Researcher: The target is a DUF2750 domain-containing protein from Bacteroidota: MNQQKINNVFGLDSKERYGYLLRKVADFETIYLISDDEDKYVMIGSNDLSVIPVWPEKEFAELFLTDDWKNYKVVEYDIHDFMEWLTDLEKENVELAGFPNSDFNTIHVSAVDMKNHLLFELSQYE

The starting nanobody, numbered sequentially, is: QVQLVESGGGLVQAGGSLRLSCAASGRTDSLVAMGWFRRAPGKEREFVATIYLSSGYTFYTDSVKGRFTISRDHAKNTVSLQMNSLRPEDTAVYYCAAAESYGRYGSEKAYDYWGQGTRVTVSA

Modelled complex:
Amino acid sequence: MNQQKINNVFGLDSKERYGYLLRKVADFETIYLISDDEDKYVMIGSNDLSVIPVWPEKEFAELFLTDDWKNYKVVEYDIHDFMEWLTDLEKENVELAGFPNSDFNTIHVSAVDMKNHLLFELSQYE
Amino acid sequence: QVQLVESGGGLVQAGGSLRLSCAASGRTDSLVAMGWFRRAPGKEREFVATIYLSSGYTFYTDSVKGRFTISRDHAKNTVSLQMNSLRPEDTAVYYCAAAESYGRYGSEKAYDYWGQGTRVTVSA
Repeated sequence: MNQQKINNVFGLDSKERYGYLLRKVADFETIYLISDDEDKYVMIGSNDLSVIPVWPEKEFAELFLTDDWKNYKVVEYDIHDFMEWLTDLEKENVELAGFPNSDFNTIHVSAVDMKNHLLFELSQYE
Repeated sequence: QVQLVESGGGLVQAGGSLRLSCAASGRTDSLVAMGWFRRAPGKEREFVATIYLSSGYTFYTDSVKGRFTISRDHAKNTVSLQMNSLRPEDTAVYYCAAAESYGRYGSEKAYDYWGQGTRVTVSA
């Protein structure tokens, strides 16, 4: 991935980046998260609202391995396993942040909505 | 605090079956996953199986797929491991583990609570 692509995609607003996320994840059938040094997935937000951030490509998630997260790692997750996990997250009322930018501007989405959005995008490849 | 107690270990001949059980007690309402690890003599403890407590989704290490089944009771504070077609290589102390955080559940580090273990011996 070249720097011009990175700059262009991060320059999209949060809704546009979420659309990019859905298309790339459905196309490549992988999604990326960040885990801490105890293999626990990173969550962002406040005490009252914590969400799990996800990225469409490894290189975008890797840009967040700075400061407090410098020793964390990007984790690749198969989209079908991820969608099964979304079923569990929905029952726990845990939401996702779909493709935050460097300022952590992002769309928050329920697990069931993200699952339905991904299923729709996957249907476009049949 | 969460306490985990395993039961169901024992001696079985190769090809046989055992059912392990793990009861969780204490503040169990925060648990999101429970799983099984095992330690064979002279080896490091290894992942066997995990279940997500809300959805019931399961996953397994490759060497036990098709032979072992992890399941939960209708209440999410008890899990079982049905072990069929047992082999001498399955001989180990089996440990129950539970997690309060989302994570990579194939890793021991992702689990917050551990039982004392139950011994399974599979004879040739």

Modeller: All structures here are computed, so every binding effect is a prediction, not a measurement.

Researcher: Is the binder's K109E mutant likely to gain or lose affinity?

Modeller: Likely to lose a great deal, so the starting design remains our reference. K109 in CDR3 hydrogen-bonds to the backbone of target D37 and rests against E38. The mutant has no reliable pose, probably because this acidic loop repels glutamate.

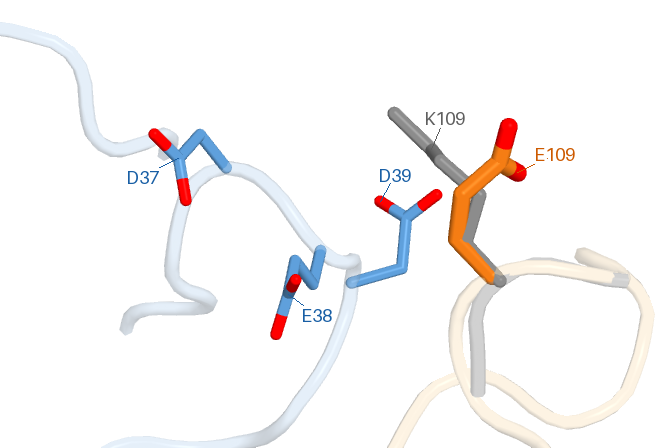
K109E beside target D37, E38 and D39, with the old side chain gray, the new one orange and target residues blue. Dashes in these pictures mark polar contacts in a single prediction; only those that persist from model to model count as bonds in the text.

Researcher: Is S55G with Y57F an upgrade or a downgrade?

Modeller: A large predicted downgrade. Both CDR2 swaps remove hydroxyls: S55 hydrogen-bonds to target D88, and Y57 to target D81. The mutant cannot be placed confidently, leaving it unclear whether those bonds account for the loss.

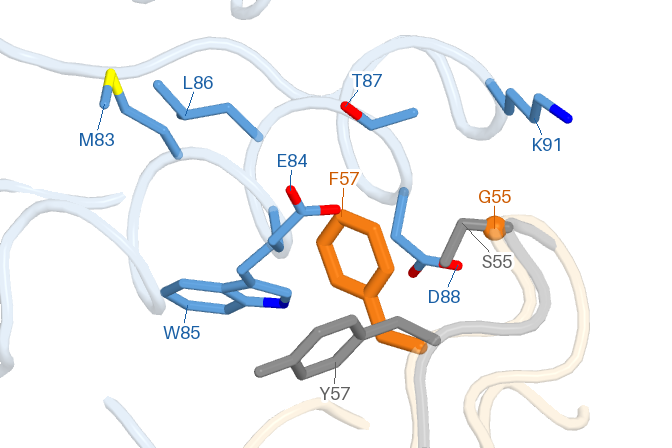
S55G and Y57F laid onto the reference pose, near target E84, W85, T87 and D88.

Researcher: Is complex formation favoured or disfavoured by Y102F with Y105P?

Modeller: Favoured in the predictions, making this CDR3 mutant the reference. F102 keeps the backbone bond to target Y41 and the packing against W85 and L89, leaves V94, and adds packing with Y41, D88 and E92. P105 grazes target Y41, where Y105 had no lasting contact. Phenylalanine may suit this largely hydrophobic patch, and proline may stiffen the loop, but their effects aren't separated.

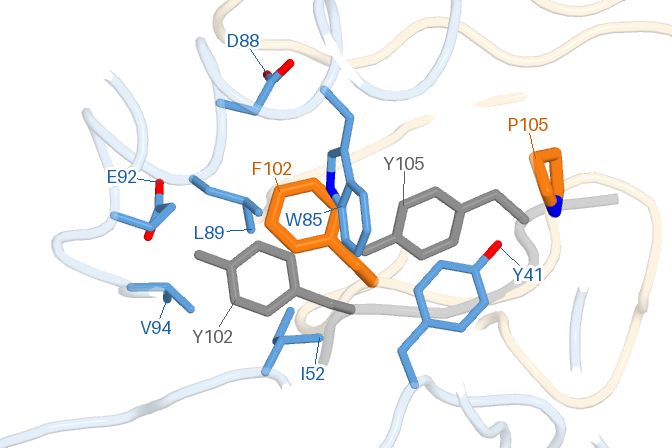
Y102F and Y105P with target Y41, W85, D88, L89 and E92.

Researcher: How would you categorise V32I: affinity-enhancing, reducing or neutral?

Modeller: Strongly affinity-reducing, as modelled. Either CDR1 side chain touches target E92. Elsewhere, binder Y52 and S101 lose hydrogen bonds to target Y77 and K40 respectively, and binder F102 stops packing against target Y41. The local contact doesn't explain so large a drop.

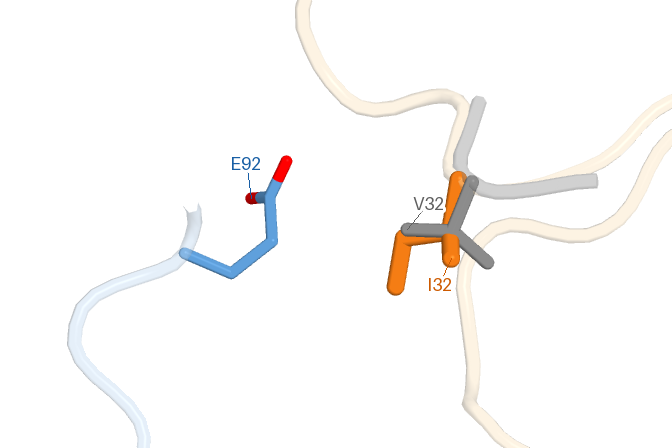
V32I beside target E92.

Researcher: Are V32K, F59V and S101K together good or bad news?

Modeller: Bad news: predicted binding suffers. K32 gains a salt bridge to target E92, but V59 in CDR2 gives up phenylalanine's contact with target D81. K101 lies against target K40, replacing serine's hydrogen bond with neighbouring positive charges. Those costs may outweigh the bridge.

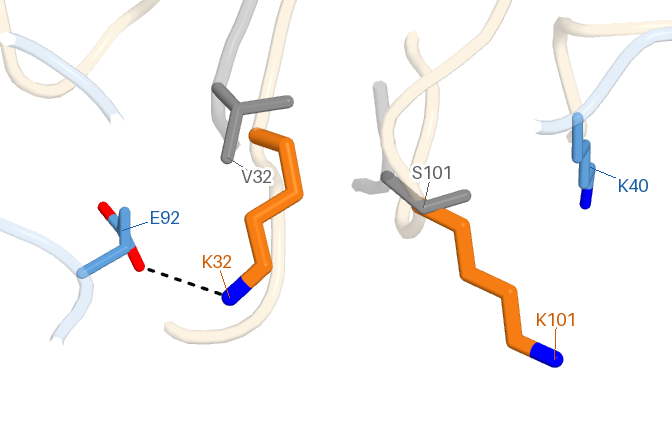
V32K and S101K with target K40 and E92.

Researcher: Is F59T with F102H predicted to strengthen or weaken binding?

Modeller: Predicted to weaken it. H102 keeps the backbone bond to target Y41 and adds hydrogen bonds to W85 and E92, but loses packing with Y41 and D88. T59 loses contact with target D81, and binder R104 loses its salt bridge to target D39. New polar bonds may be poor compensation for phenylalanine's packing.

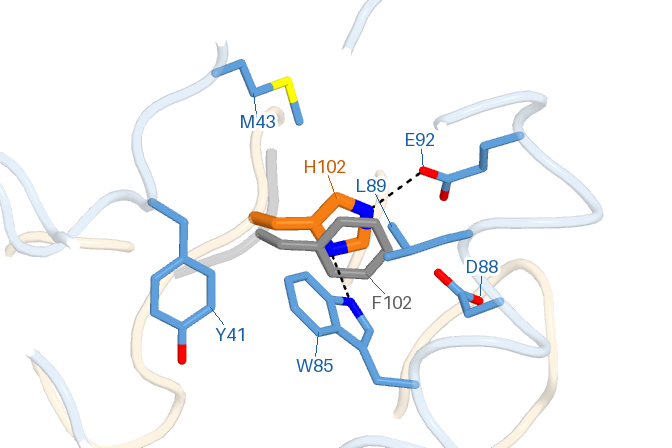
F102H among target Y41, W85, L89 and E92.

Researcher: Is Y52F likely to gain or lose affinity?

Modeller: Likely neither; predicted affinity holds, and the reference stays. This CDR2 ring still rests against target W85 and D88, so the lost hydrogen bond to target Y77 appears dispensable.

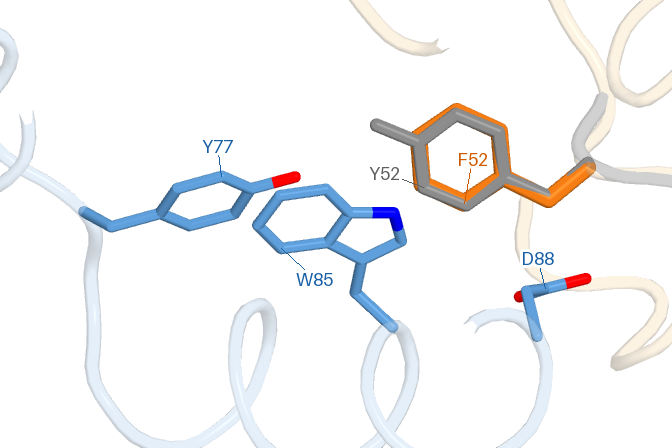
Y52F with target Y77, W85 and D88.

Researcher: Is combining V32I, Y52F and S55G an upgrade or a downgrade?

Modeller: A predicted upgrade, and the new reference. I32 still touches target E92, and F52 keeps its packing. G55 gives up serine's contacts with target T87 and D88 but retains the backbone bond to D88. Binder G56 gains its own backbone bond to D88, and binder S54 a hydrogen bond to E92, although hydrogen bonds to target D81 and K40 disappear. Glycine may let CDR2 settle differently against the helix. None of these swaps helps in the earlier mutants, so context seems to matter.

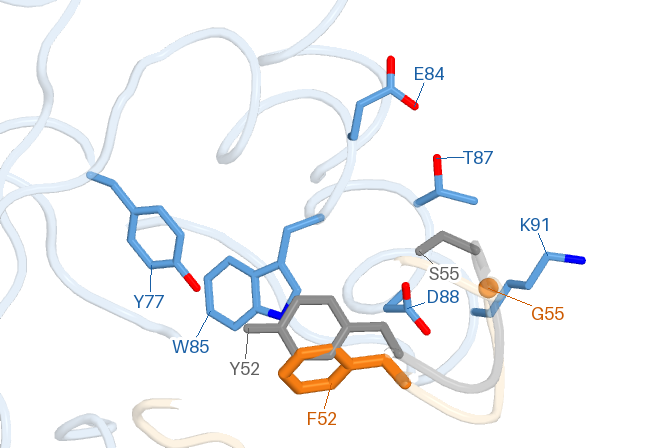
Y52F and S55G near target Y77, W85, T87 and D88.

Researcher: Do I32F and S107G favour or disfavour the complex?

Modeller: They are expected to disfavour it heavily. F32 still meets target E92, while G107 in CDR3 loses serine's hydrogen bond to target D39. Binder G56 and Y57 also lose their backbone bonds to target D88. The bulkier ring may displace CDR2, or glycine may loosen CDR3.

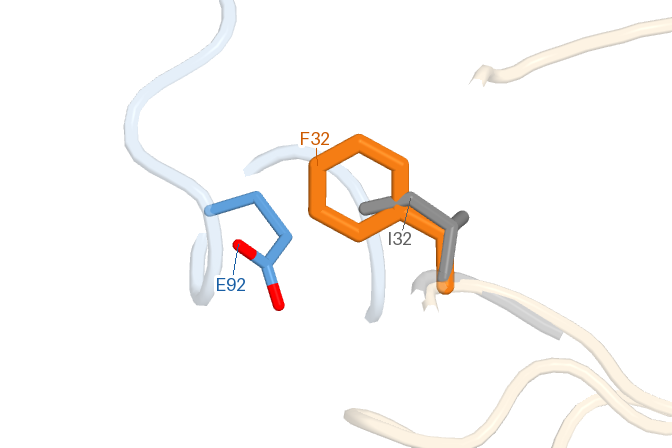
I32F beside target E92.

Researcher: Which category fits S54Y with S101Q: enhancing, reducing or neutral?

Modeller: Sharply affinity-reducing, by prediction, with no dependable pose. In the reference, S54 fits against target K91 and E92 and hydrogen-bonds to E92, while S101 touches target K40. Larger side chains may crowd either site.

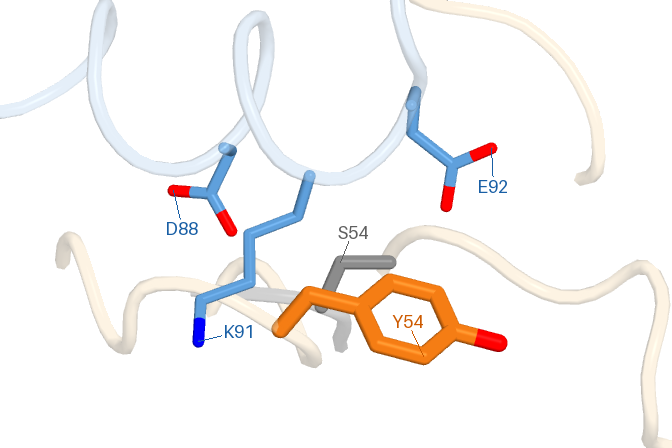
S54Y with target D88, K91 and E92.

Researcher: Is Y57F by itself good or bad news?

Modeller: Good news: predicted binding rises, and this becomes the reference. F57 keeps tyrosine's packing against target D81, E84 and W85 and its backbone bond to D88. The hydrogen bond to D81 is already absent, so the hydroxyl may be unnecessary. The contacts don't explain the gain, though: binder K109 and A110 even lose bonds to the target's acidic loop. Notice that G55 and F57, a damaging pair in the starting design, now coexist.

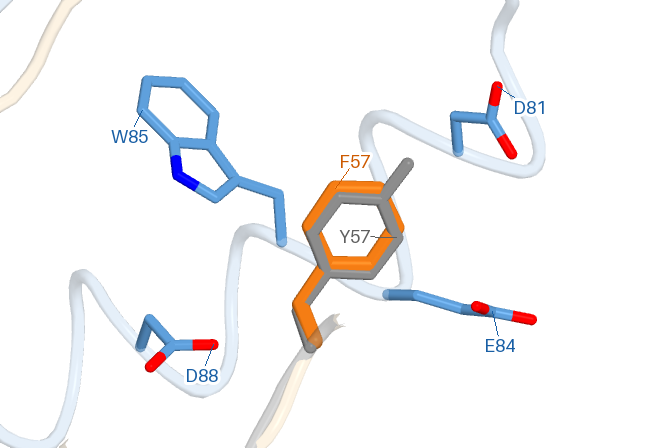
Y57F with target D81, E84, W85 and D88.

Researcher: Should G55I with S107D strengthen or weaken binding?

Modeller: The pair is predicted to weaken it greatly, and no convincing pose emerges. Branched isoleucine may distort the turn where G55's backbone bonds to target D88. Aspartate at binder 107 would replace a hydrogen bond to target D39 with likely charge repulsion.

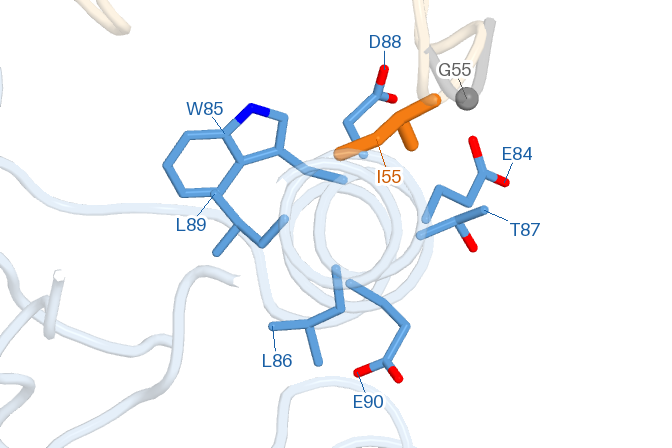
G55I laid onto the reference pose, near target E84, T87 and D88.

Researcher: Is the F59S, F102T mutant likely to gain or lose affinity?

Modeller: Likely to lose a lot; its placement is uncertain. F59 only brushes target D81, whereas F102 nestles among target M43, W85, D88, L89 and E92. Threonine probably cannot fill that space, though F59S may contribute.

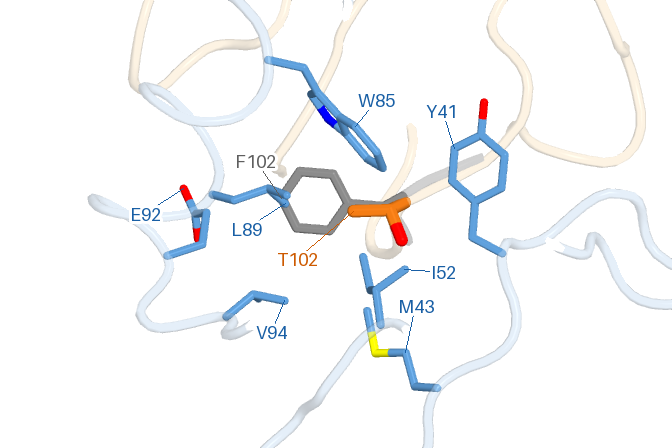
F102T among target Y41, M43, W85 and L89.

Researcher: Upgrade or downgrade for S54R with A110T?

Modeller: A steep downgrade in the predictions. R54 forms a salt bridge to target E92 but loses serine's backbone bond to target D88. In CDR3, alanine's packing against target D39 gives way to glancing contacts with E38, D39 and K40. Close fit may matter more here than added charge.

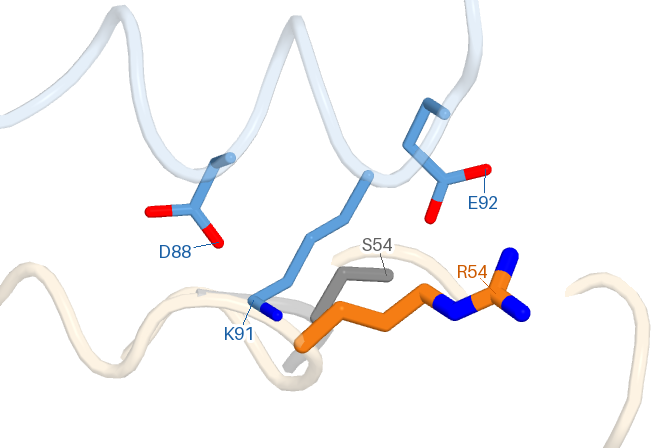
S54R with target D88, K91 and E92.

Researcher: Is the complex favoured or disfavoured by G56S with F102A?

Modeller: Strongly disfavoured, as computed, with no trustworthy pose. Alanine removes the ring that fills the patch around target W85 and L89. Serine may also strain the CDR2 turn where G56 bonds to target D88. Either could be responsible.

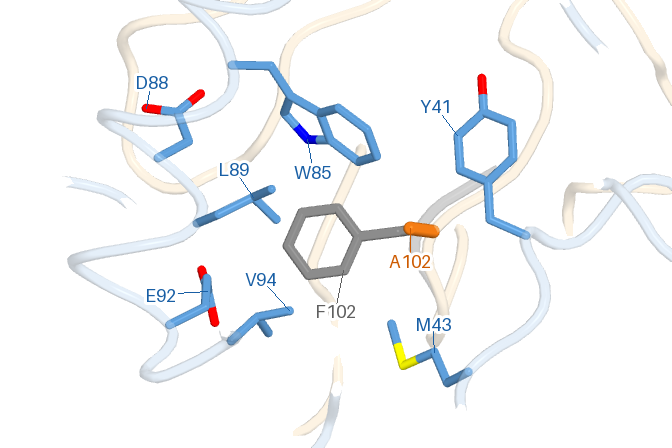
F102A among target Y41, M43, W85 and L89.

Researcher: How would you categorise S54R with R104K?

Modeller: Affinity-reducing, as modelled. R54 bridges to target E92 and this time keeps the backbone bond to target D88, but binder G56 loses its own. K104 in CDR3 preserves arginine's backbone bond and salt bridge to target D39 and its packing against Y41 and V75, while avoiding the like charge of target K73. Disturbance of CDR2 is plausible, but neither swap is isolated.

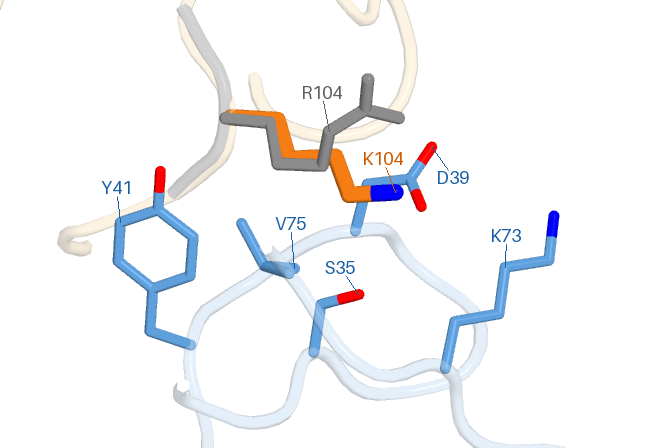
R104K with target D39, Y41, K73 and V75.

Researcher: Are S54Y, F102N and S107K good or bad news?

Modeller: Very bad news for predicted binding, and the mutant finds no settled pose. Polar asparagine replaces F102's hydrophobic ring, while bulky residues replace the serines that hydrogen-bond to target E92 and D39. Any attraction between K107 and the target's acidic loop seems insufficient to compensate.

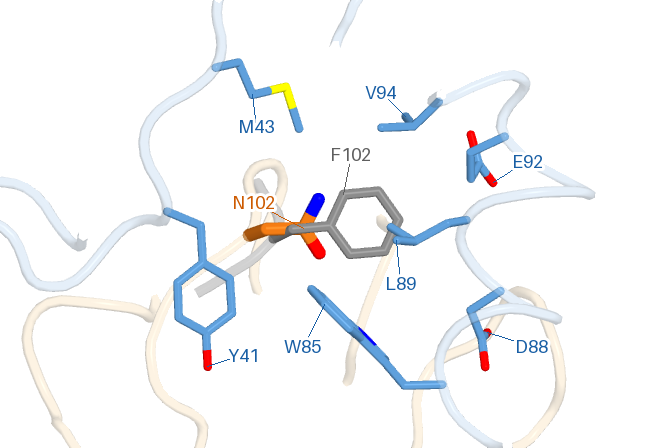
F102N laid onto the reference pose, among target Y41, M43, W85 and L89.

Researcher: Which design comes out best overall?

Modeller: The one carrying V32I, Y52F, S55G, Y57F, Y102F and Y105P. It is predicted to bind far better than the start, with a confidently modelled interface: QVQLVESGGGLVQAGGSLRLSCAASGRTDSLIAMGWFRRAPGKEREFVATIFLSGGFTFYTDSVKGRFTISRDHAKNTVSLQMNSLRPEDTAVYYCAAAESFGRPGSEKAYDYWGQGTRVTVSA

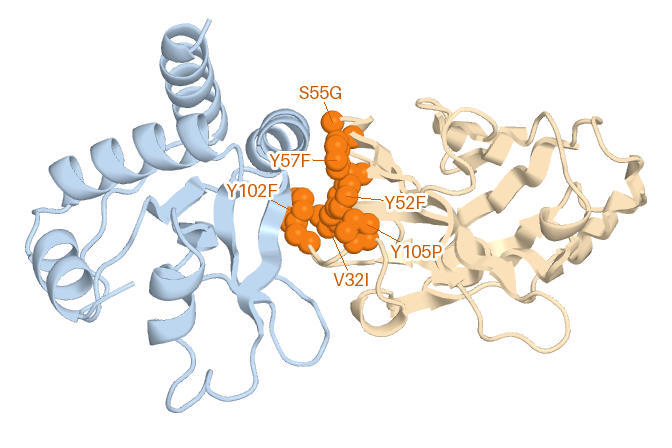
The final complex, with the target pale blue, the binder pale orange and side chains that differ from the start as orange spheres.

Researcher: What does this target want from a binder?

Modeller: The predictions favour aromatic packing around target W85, supplied by binder F52, F57 and F102. F102 also reaches target M43 and L89 and pairs its backbone with Y41. They favour a compact CDR2 turn too, with S54, G55 and G56 offering backbone hydrogen bonds to target D88.

Along the target's D37 to K40 loop, they favour complementary polar groups: binder R104 and S107 at D39, K109 at D37 and E38, and D112 opposite K40.

They argue against glutamate at binder 109. Mutants with small or polar residues at 102, bulky ones at 54, or replacements for S107 also fare worse, though all carry other swaps. An extra salt bridge to target E92 is no guarantee of improvement, and I32, G55 and F57 are favoured only in certain combinations, so judge each swap within the design that will carry it.